Engineer: The target is a DUF2064 domain-containing protein from Oceanospirillaceae, with this sequence: MSQQTTLVIFCKRPLHGQGKQRIAATLGKDAAYQVACALLNCALEDSRSWPGPVVLSPGSESDREWAEDLLLMQYQVVPQCEGNLGHKLNYVDQLLRQQGASRLLFIGTDAPEHTERCYVEFDQLLQEHDIVLSPANDGGVTAMGGRQPWPALEGLPWSTPALGEQLGQACEASGFQVAFSSAGYDVDTEADLHRLLNSLAHDLRPARQQLLQLLKVLLDRKETG

The starting minibinder is: SAEDEAFTFLHGDPDGRAPLRFLRDLKKELERMGLSPADTREIIVETAIALAEALKEAKRRRR

Folding the sequences together gives this model.
Amino acid sequence: MSQQTTLVIFCKRPLHGQGKQRIAATLGKDAAYQVACALLNCALEDSRSWPGPVVLSPGSESDREWAEDLLLMQYQVVPQCEGNLGHKLNYVDQLLRQQGASRLLFIGTDAPEHTERCYVEFDQLLQEHDIVLSPANDGGVTAMGGRQPWPALEGLPWSTPALGEQLGQACEASGFQVAFSSAGYDVDTEADLHRLLNSLAHDLRPARQQLLQLLKVLLDRKETG
Amino acid sequence: SAEDEAFTFLHGDPDGRAPLRFLRDLKKELERMGLSPADTREIIVETAIALAEALKEAKRRRR
């Protein structure tokens, strides 16, 4: 296969008072907003290091211009449709494959611990398997790679600990070879932020350093807002 | 890299959307002028680096 894998980043425009609700509950809305922005920057940093095409997929059509303003070199913006995450994934997957894409690697913005080595692993596994899943700490997945159209995903238990297992089973039931990569870690709570202080301590990538610096400030204080 | 540092700054700056919009408009103009994708990329990246440094310096002076 000579075509490069396309990296697809599912993201939400960070807005004050929206998103990261479990962080907002313990550290305040301002902290949750700052964390969401820093996490997005980590995913954008990964996109600049990605050797193949990049697609940025904002949560809705109304955020198309916002996503275009981020100015990723050699990228496309494909807003998500309405529906649950499975429906959104099927929609973007089908659209990109209709345009000629063969291998697609989907990530969100919640796994800043992904390294260049992780991305190399994901891409290498996609050379030999139909589906690559990175298991997450919460029972979900931090990355979803496919060289075949995904099966119907709408009925899966998105946002539950059962998701990763059932996603793998659905892919196997469709006749696909599934590989599980090294596990990843999604950031959702204040406890997850404390973990990042250790896991990012020696990470020299600028967006990871920016995130680490923010966390040092936020976690050394009482709630700011 | 300097490119990564510049875009990390521009993406993280509350005022960063206007500089990013300027760079997007510049990219469109360079393409209209017929520059190759490689030359366009080089110019945009170097401009982003210079712009990020100028903005950092301007913010230090206000303090």

Analyst: Every structure and outcome here is computed, and no binding has been measured.

Engineer: Binder Asp4 forms a salt bridge with target Arg48, and binder Arg41 rests on target Met73. What do D4E and R41Q do?

Analyst: Predicted affinity falls sharply, and no reliable pose emerges. Glu keeps the charge but adds length, while Gln is shorter than Arg and neutral. Either could be responsible.

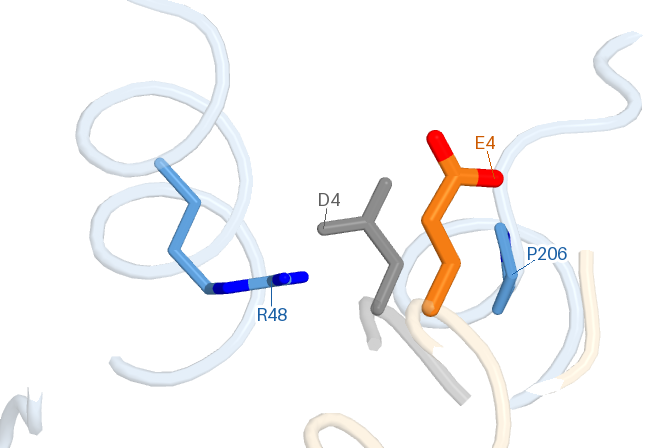
D4E near target Arg48 and Pro206, with the old side chain gray, the new one orange and target residues blue. In every panel, a dashed line is a polar contact in that particular model; the discussion ignores those that don't recur across predictions.

Engineer: What about F7Y, R17K and R21L? Binder Phe7 lies against target Arg48 and Leu71. Binder Arg17 and Arg21 both pair with target Asp69, though Arg17 also sits near the target's like-charged Arg13.

Analyst: This is expected to be a much weaker binder, with no dependable placement. Leu21 cannot form a salt bridge, which may contribute.

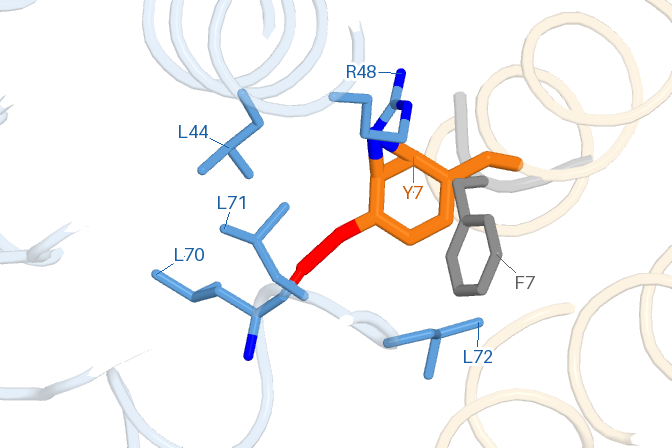
F7Y beside target Arg48 and Leu71.

Engineer: And F7V, T8E, L20Y and L23F? Besides Phe7, these replace binder Thr8, against target Pro206 and Ala207; Leu20, grazing target Asp69 to Leu71; and Leu23, on target Leu71.

Analyst: They are predicted to destabilize the complex severely, leaving its geometry uncertain. Charge on a nonpolar patch or crowding by the new rings might explain it.

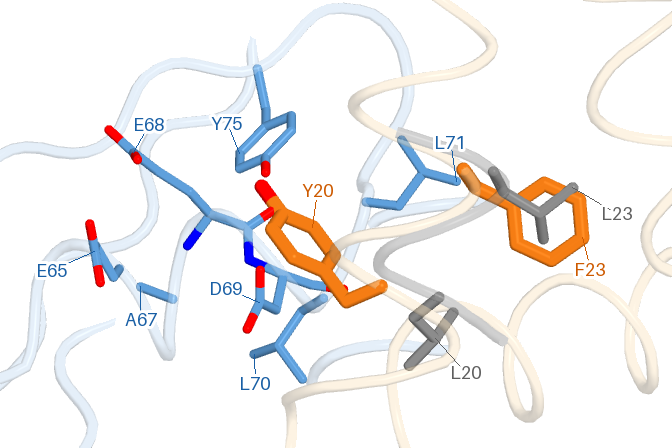
L20Y and L23F overlaid on the earlier pose, near target Asp69, Leu70 and Leu71.

Engineer: Take H11K, L20Y, R21Y and K27F. Binder His11 touches target Leu44 and Leu70 and hydrogen-bonds to the Leu70 backbone, while binder Lys27 leans on target Met73.

Analyst: The set is predicted to be very damaging, with no trustworthy docking. It again gives up the Arg21 salt bridge, among other possible causes.

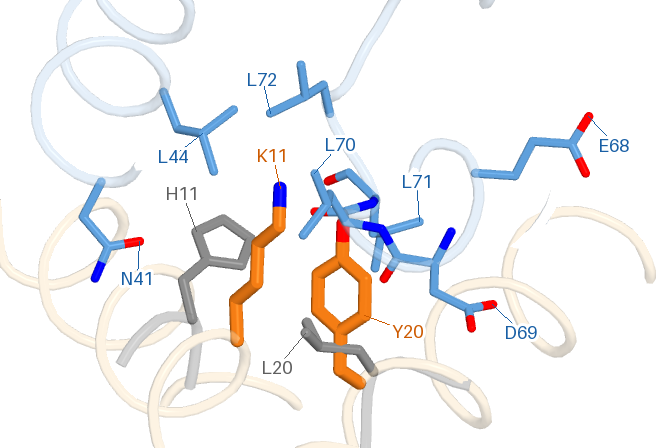
H11K and L20Y overlaid on the earlier pose, near target Leu44, Asp69 and Leu70.

Engineer: Suppose the binder takes only H11V and R21M, at those same contacts with target Leu44, Leu70 and Asp69?

Analyst: Predicted affinity falls steeply, and the binder has no settled position. Neither new side chain can supply the old polar bonds, and their effects cannot be separated here.

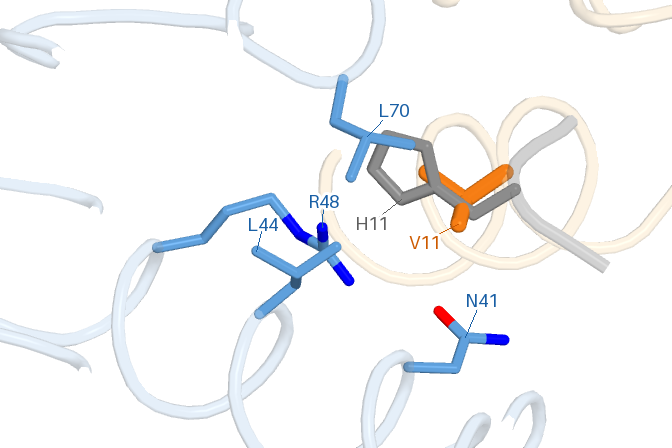
H11V near target Leu44 and Leu70.

Engineer: How do E3D and R21K fare? Binder Glu3 only brushes target Arg48, and Lys would keep a positive charge facing target Asp69.

Analyst: A much weaker binder is expected, without a credible pose. Since Glu3 contributes little contact, Asp69 may need arginine's reach and forked tip, although Asp3 could also weaken the helix.

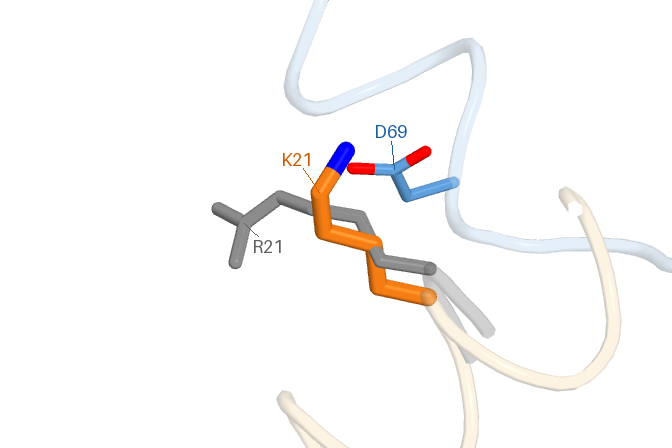
R21K beside target Asp69.

Engineer: What happens with D4N and T8V, where the binder meets target Arg48 and the Pro206–Ala207 patch?

Analyst: Predicted affinity rises, and this design becomes the template. Asn4 hydrogen-bonds to target Glu45 and Arg48. Val8 keeps Pro206 and Ala207, adds target Gln210, and bonds through its backbone to target Asn41. A neutral amide plausibly suits neighbors of opposite charge, and valine a nonpolar patch, but the credit is shared.

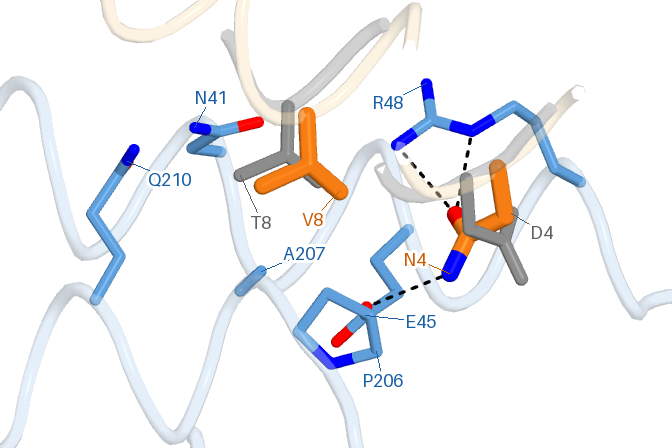
D4N and T8V among target Asn41, Glu45, Arg48, Pro206 and Ala207.

Engineer: Consider N4H, R17S, L23A and P37W. Besides Asn4's new bonds, binder Arg17 is near target Arg13, Leu23 now lacks a steady partner, and Pro37 skims target Gln74.

Analyst: They are predicted to destabilize the complex greatly, and no clear arrangement appears. Histidine may be unable to reproduce the amide's bonds.

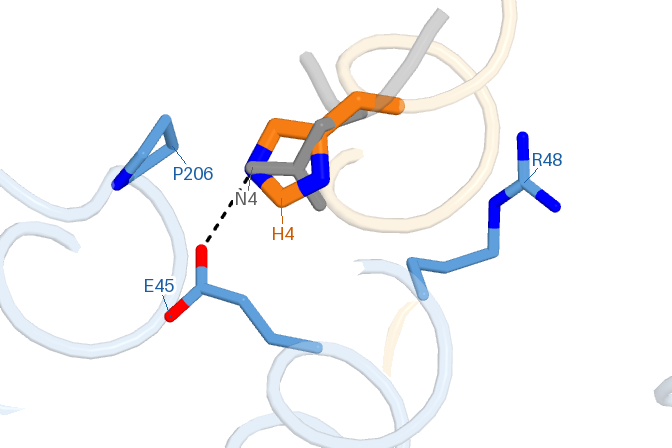
N4H near target Glu45 and Arg48.

Engineer: And F7L with L23E? In the template, binder Phe7 rests on target Arg48, while Leu23 has no regular contact.

Analyst: The pair is predicted to be highly damaging, and the pose is unresolved. Lost contacts explain little, but Glu23 may bring unwelcome charge near the target's acidic and leucine-rich stretch.

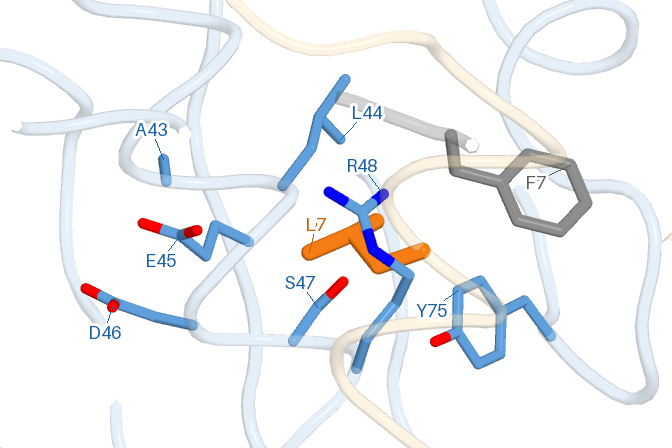
F7L overlaid on the earlier pose, near target Leu44 and Arg48.

Engineer: What if F7L comes with H11V and R17M? Binder His11 still holds target Leu44 and Leu70, and Arg17 is still near target Arg13.

Analyst: This is expected to be a stronger binder, and becomes the template. Leu7 contacts target Arg48 and Leu72, Val11 meets Asn41 and Leu44, and Met17 covers Leu70. Binder Arg24 gains a salt bridge to target Glu68. Nonpolar packing and relief of repulsion probably help. F7L and H11V both appeared in losing designs, so suspicion shifts to their partners there, L23E and R21M.

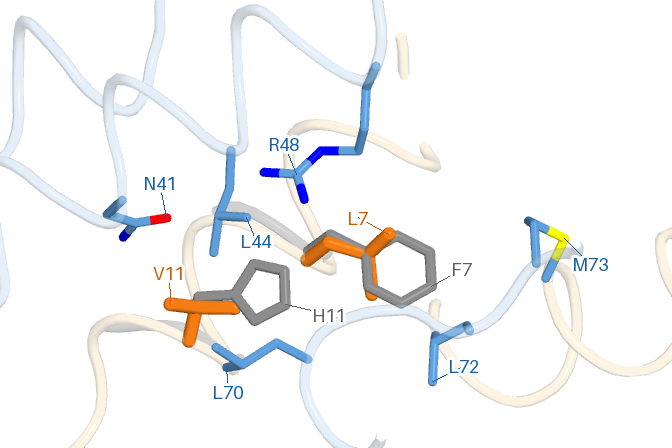
F7L and H11V near target Asn41, Leu44, Arg48 and Leu72.

Engineer: How about L7I, G12A and L23F? Binder Leu7 and Leu23 now both touch target Leu72, and Gly12 lightly meets target Asn41 and Gln210.

Analyst: Predicted affinity falls a long way, with no convincing pose. Shifted branching or extra bulk may disturb a close fit.

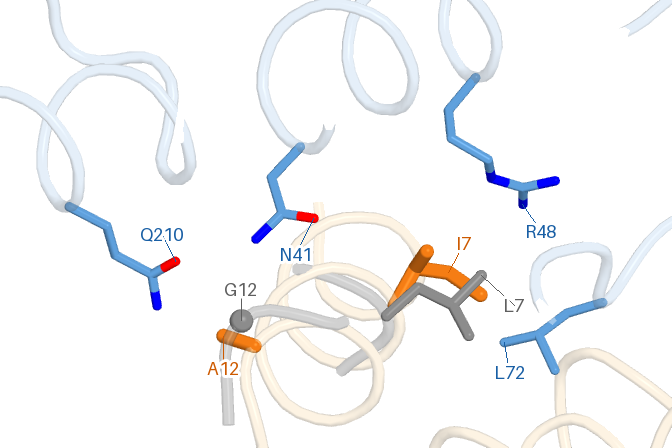
L7I and G12A near target Asn41, Arg48, Leu72 and Gln210.

Engineer: Take N4D, V8T and R41K, restoring the binder's original residues by target Glu45, Arg48 and Pro206, and shortening the one on Met73.

Analyst: A far weaker binder is expected. Asp4 regains the Arg48 salt bridge but loses Glu45. Thr8 hydrogen-bonds to Arg48 and also loses Glu45, while Lys41 stays on Met73. Repulsion between Asp4 and Glu45 may outweigh the bridge, though Lys41 could share the blame.

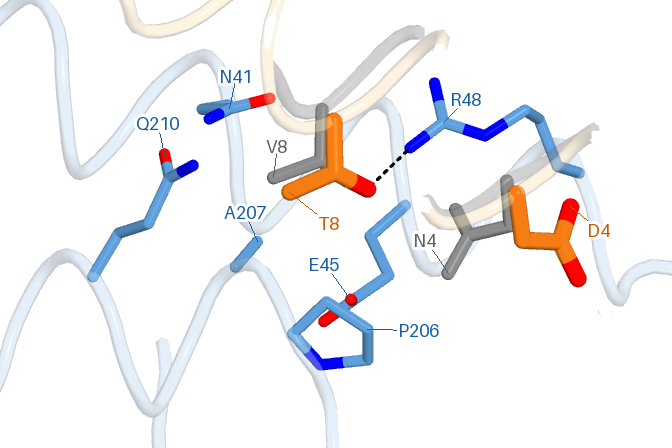
N4D and V8T near target Glu45, Arg48, Pro206 and Ala207.

Engineer: What of L7P, F9D, K27Q and E31D? Binder Leu7 sits on target Arg48 and Leu72, Phe9 grazes Gln210, Lys27 lies along Leu72 and Met73, and Glu31 has no steady partner.

Analyst: They are predicted to be severely damaging, with no reliable placement. Proline likely disrupts the first helix.

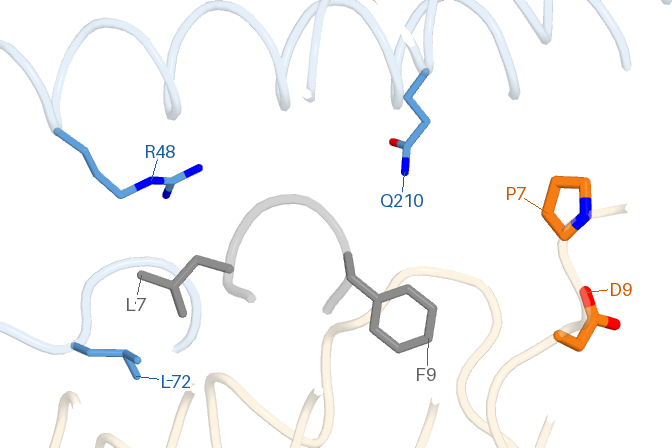
L7P and F9D overlaid on the earlier pose, near target Arg48, Leu72 and Gln210.

Engineer: And D25H, K27R, L35F and R41Y? Binder Asp25 and Leu35 make no lasting target contact, while Lys27 and Arg41 both touch target Met73.

Analyst: The combination is predicted to stabilize the complex and is the new template. Arg27 hydrogen-bonds to the target's Leu72 backbone, and Tyr41 lies on Met73. His25 and Phe35 still have no partner, and Val8 lets go of target Glu45. The backbone bond and a ring against methionine are plausible gains, though neither is isolated.

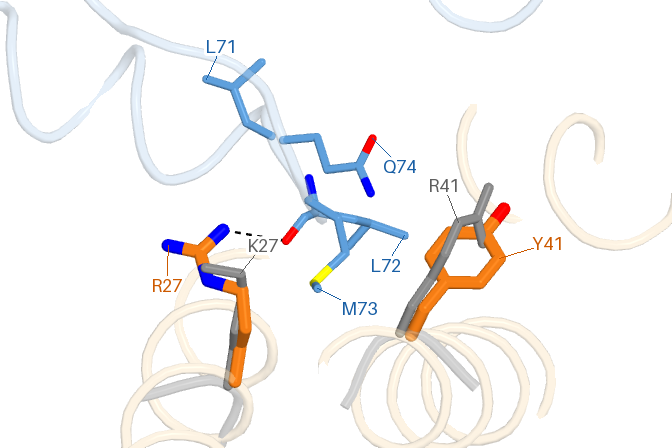
K27R and R41Y beside target Leu72 and Met73.

Engineer: What do L20H and R27L do? Binder Leu20 just brushes target Asp69 and Leu70, and Arg27 holds that backbone bond.

Analyst: Predicted affinity falls heavily, and the docking becomes uncertain. Leucine's side chain cannot donate the hydrogen bond, though the more polar His20 may also hurt.

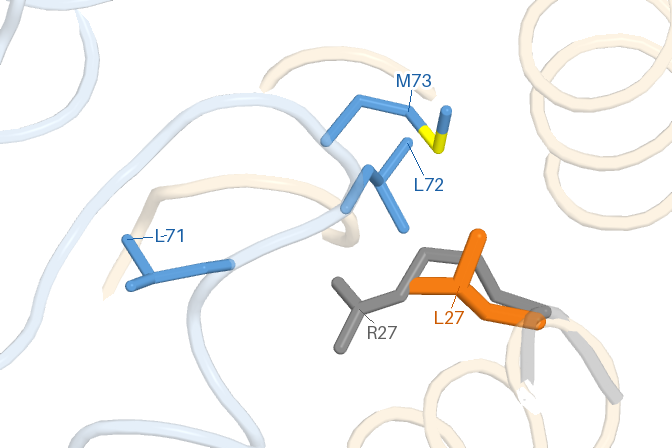
R27L overlaid on the earlier pose, near target Leu72 and Met73.

Engineer: Consider D15E and P37R, where neither binder residue steadily touches the target.

Analyst: They are predicted to be tolerated, with essentially no change, so the template stays. Arg37 reaches target Met73 and Gln74, binder Met17 adds target Asp69, and Glu15 remains free. These extra contacts apparently add little.

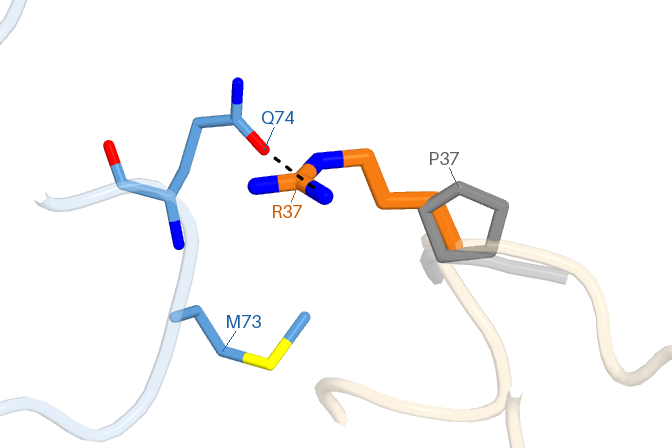
P37R near target Met73 and Gln74.

Engineer: How about E5Q, V11L and L23H? Binder Glu5 rests on target Pro206, Val11 on Asn41, Leu44 and Leu70, and Leu23 on Leu72.

Analyst: They are predicted to destabilize the complex strongly, leaving no dependable pose. Leu11 may crowd its site, or His23 may be too polar for Leu72.

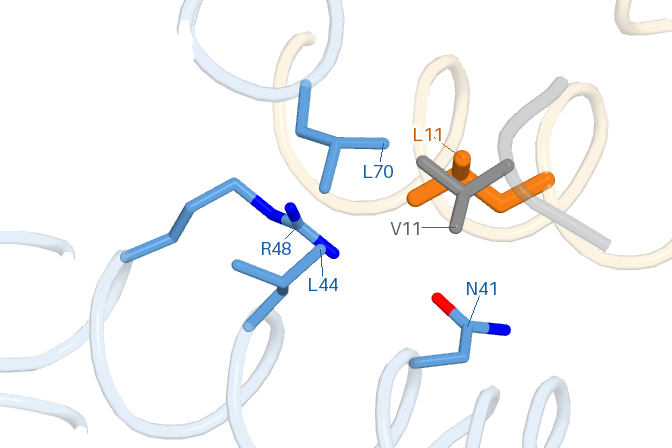
V11L among target Asn41, Leu44 and Leu70.

Engineer: And A18P with P19V? Neither binder residue has a steady target contact.

Analyst: Predicted affinity is about unchanged, and the template is kept. The new residues make no lasting contact either, and proline is probably acceptable this early in the second helix.

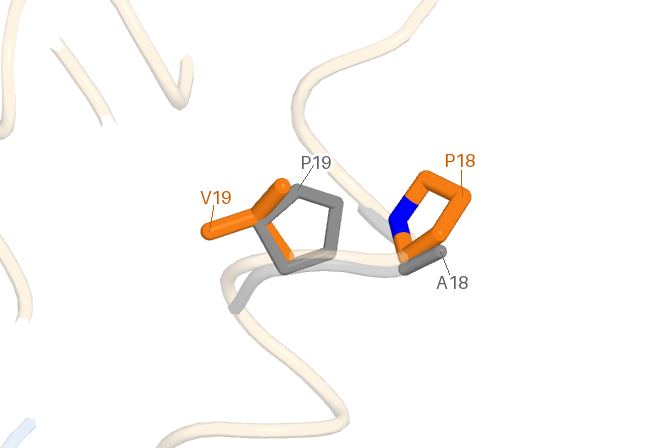
A18P and P19V, with no target residue close enough to draw.

Engineer: Which design is best overall, and what does this target want?

Analyst: The best carries D4N, F7L, T8V, H11V, R17M, D25H, K27R, L35F and R41Y. It is expected to be a much stronger binder than the start, with a confidently modelled interface: SAENEALVFLVGDPDGMAPLRFLRHLRKELERMGFSPADTYEIIVETAIALAEALKEAKRRRR

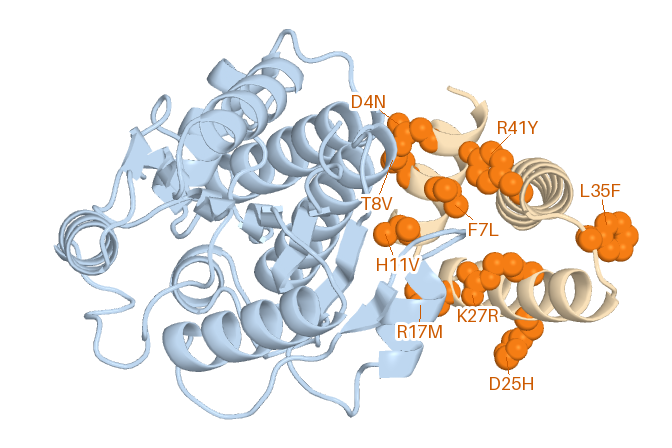
The final complex, with the target pale blue, the binder pale orange and side chains changed from the start as orange spheres.

Analyst: On the binder's first helix, the predictions favor neutral Asn4 between target Glu45 and Arg48, with modest nonpolar side chains nearby: Leu7 on Arg48 and Leu72, Val8 on Pro206 and Ala207, and Val11 on Asn41, Leu44 and Leu70.

On the other helices, they favor binder Arg21 and Arg24 against the target's acidic Glu68–Asp69 pair, and Arg27 at the Leu72 backbone. Binder Met17 covers target Leu70, Leu23 and Ile44 meet Leu72, and Tyr41 rests on Met73.

They argue against acid at binder position 4, proline inside the first helix, and replacing Arg21 or Leu23, since every design that did so is predicted to be far weaker. Because replacements always came in groups, each single-position preference remains an inference.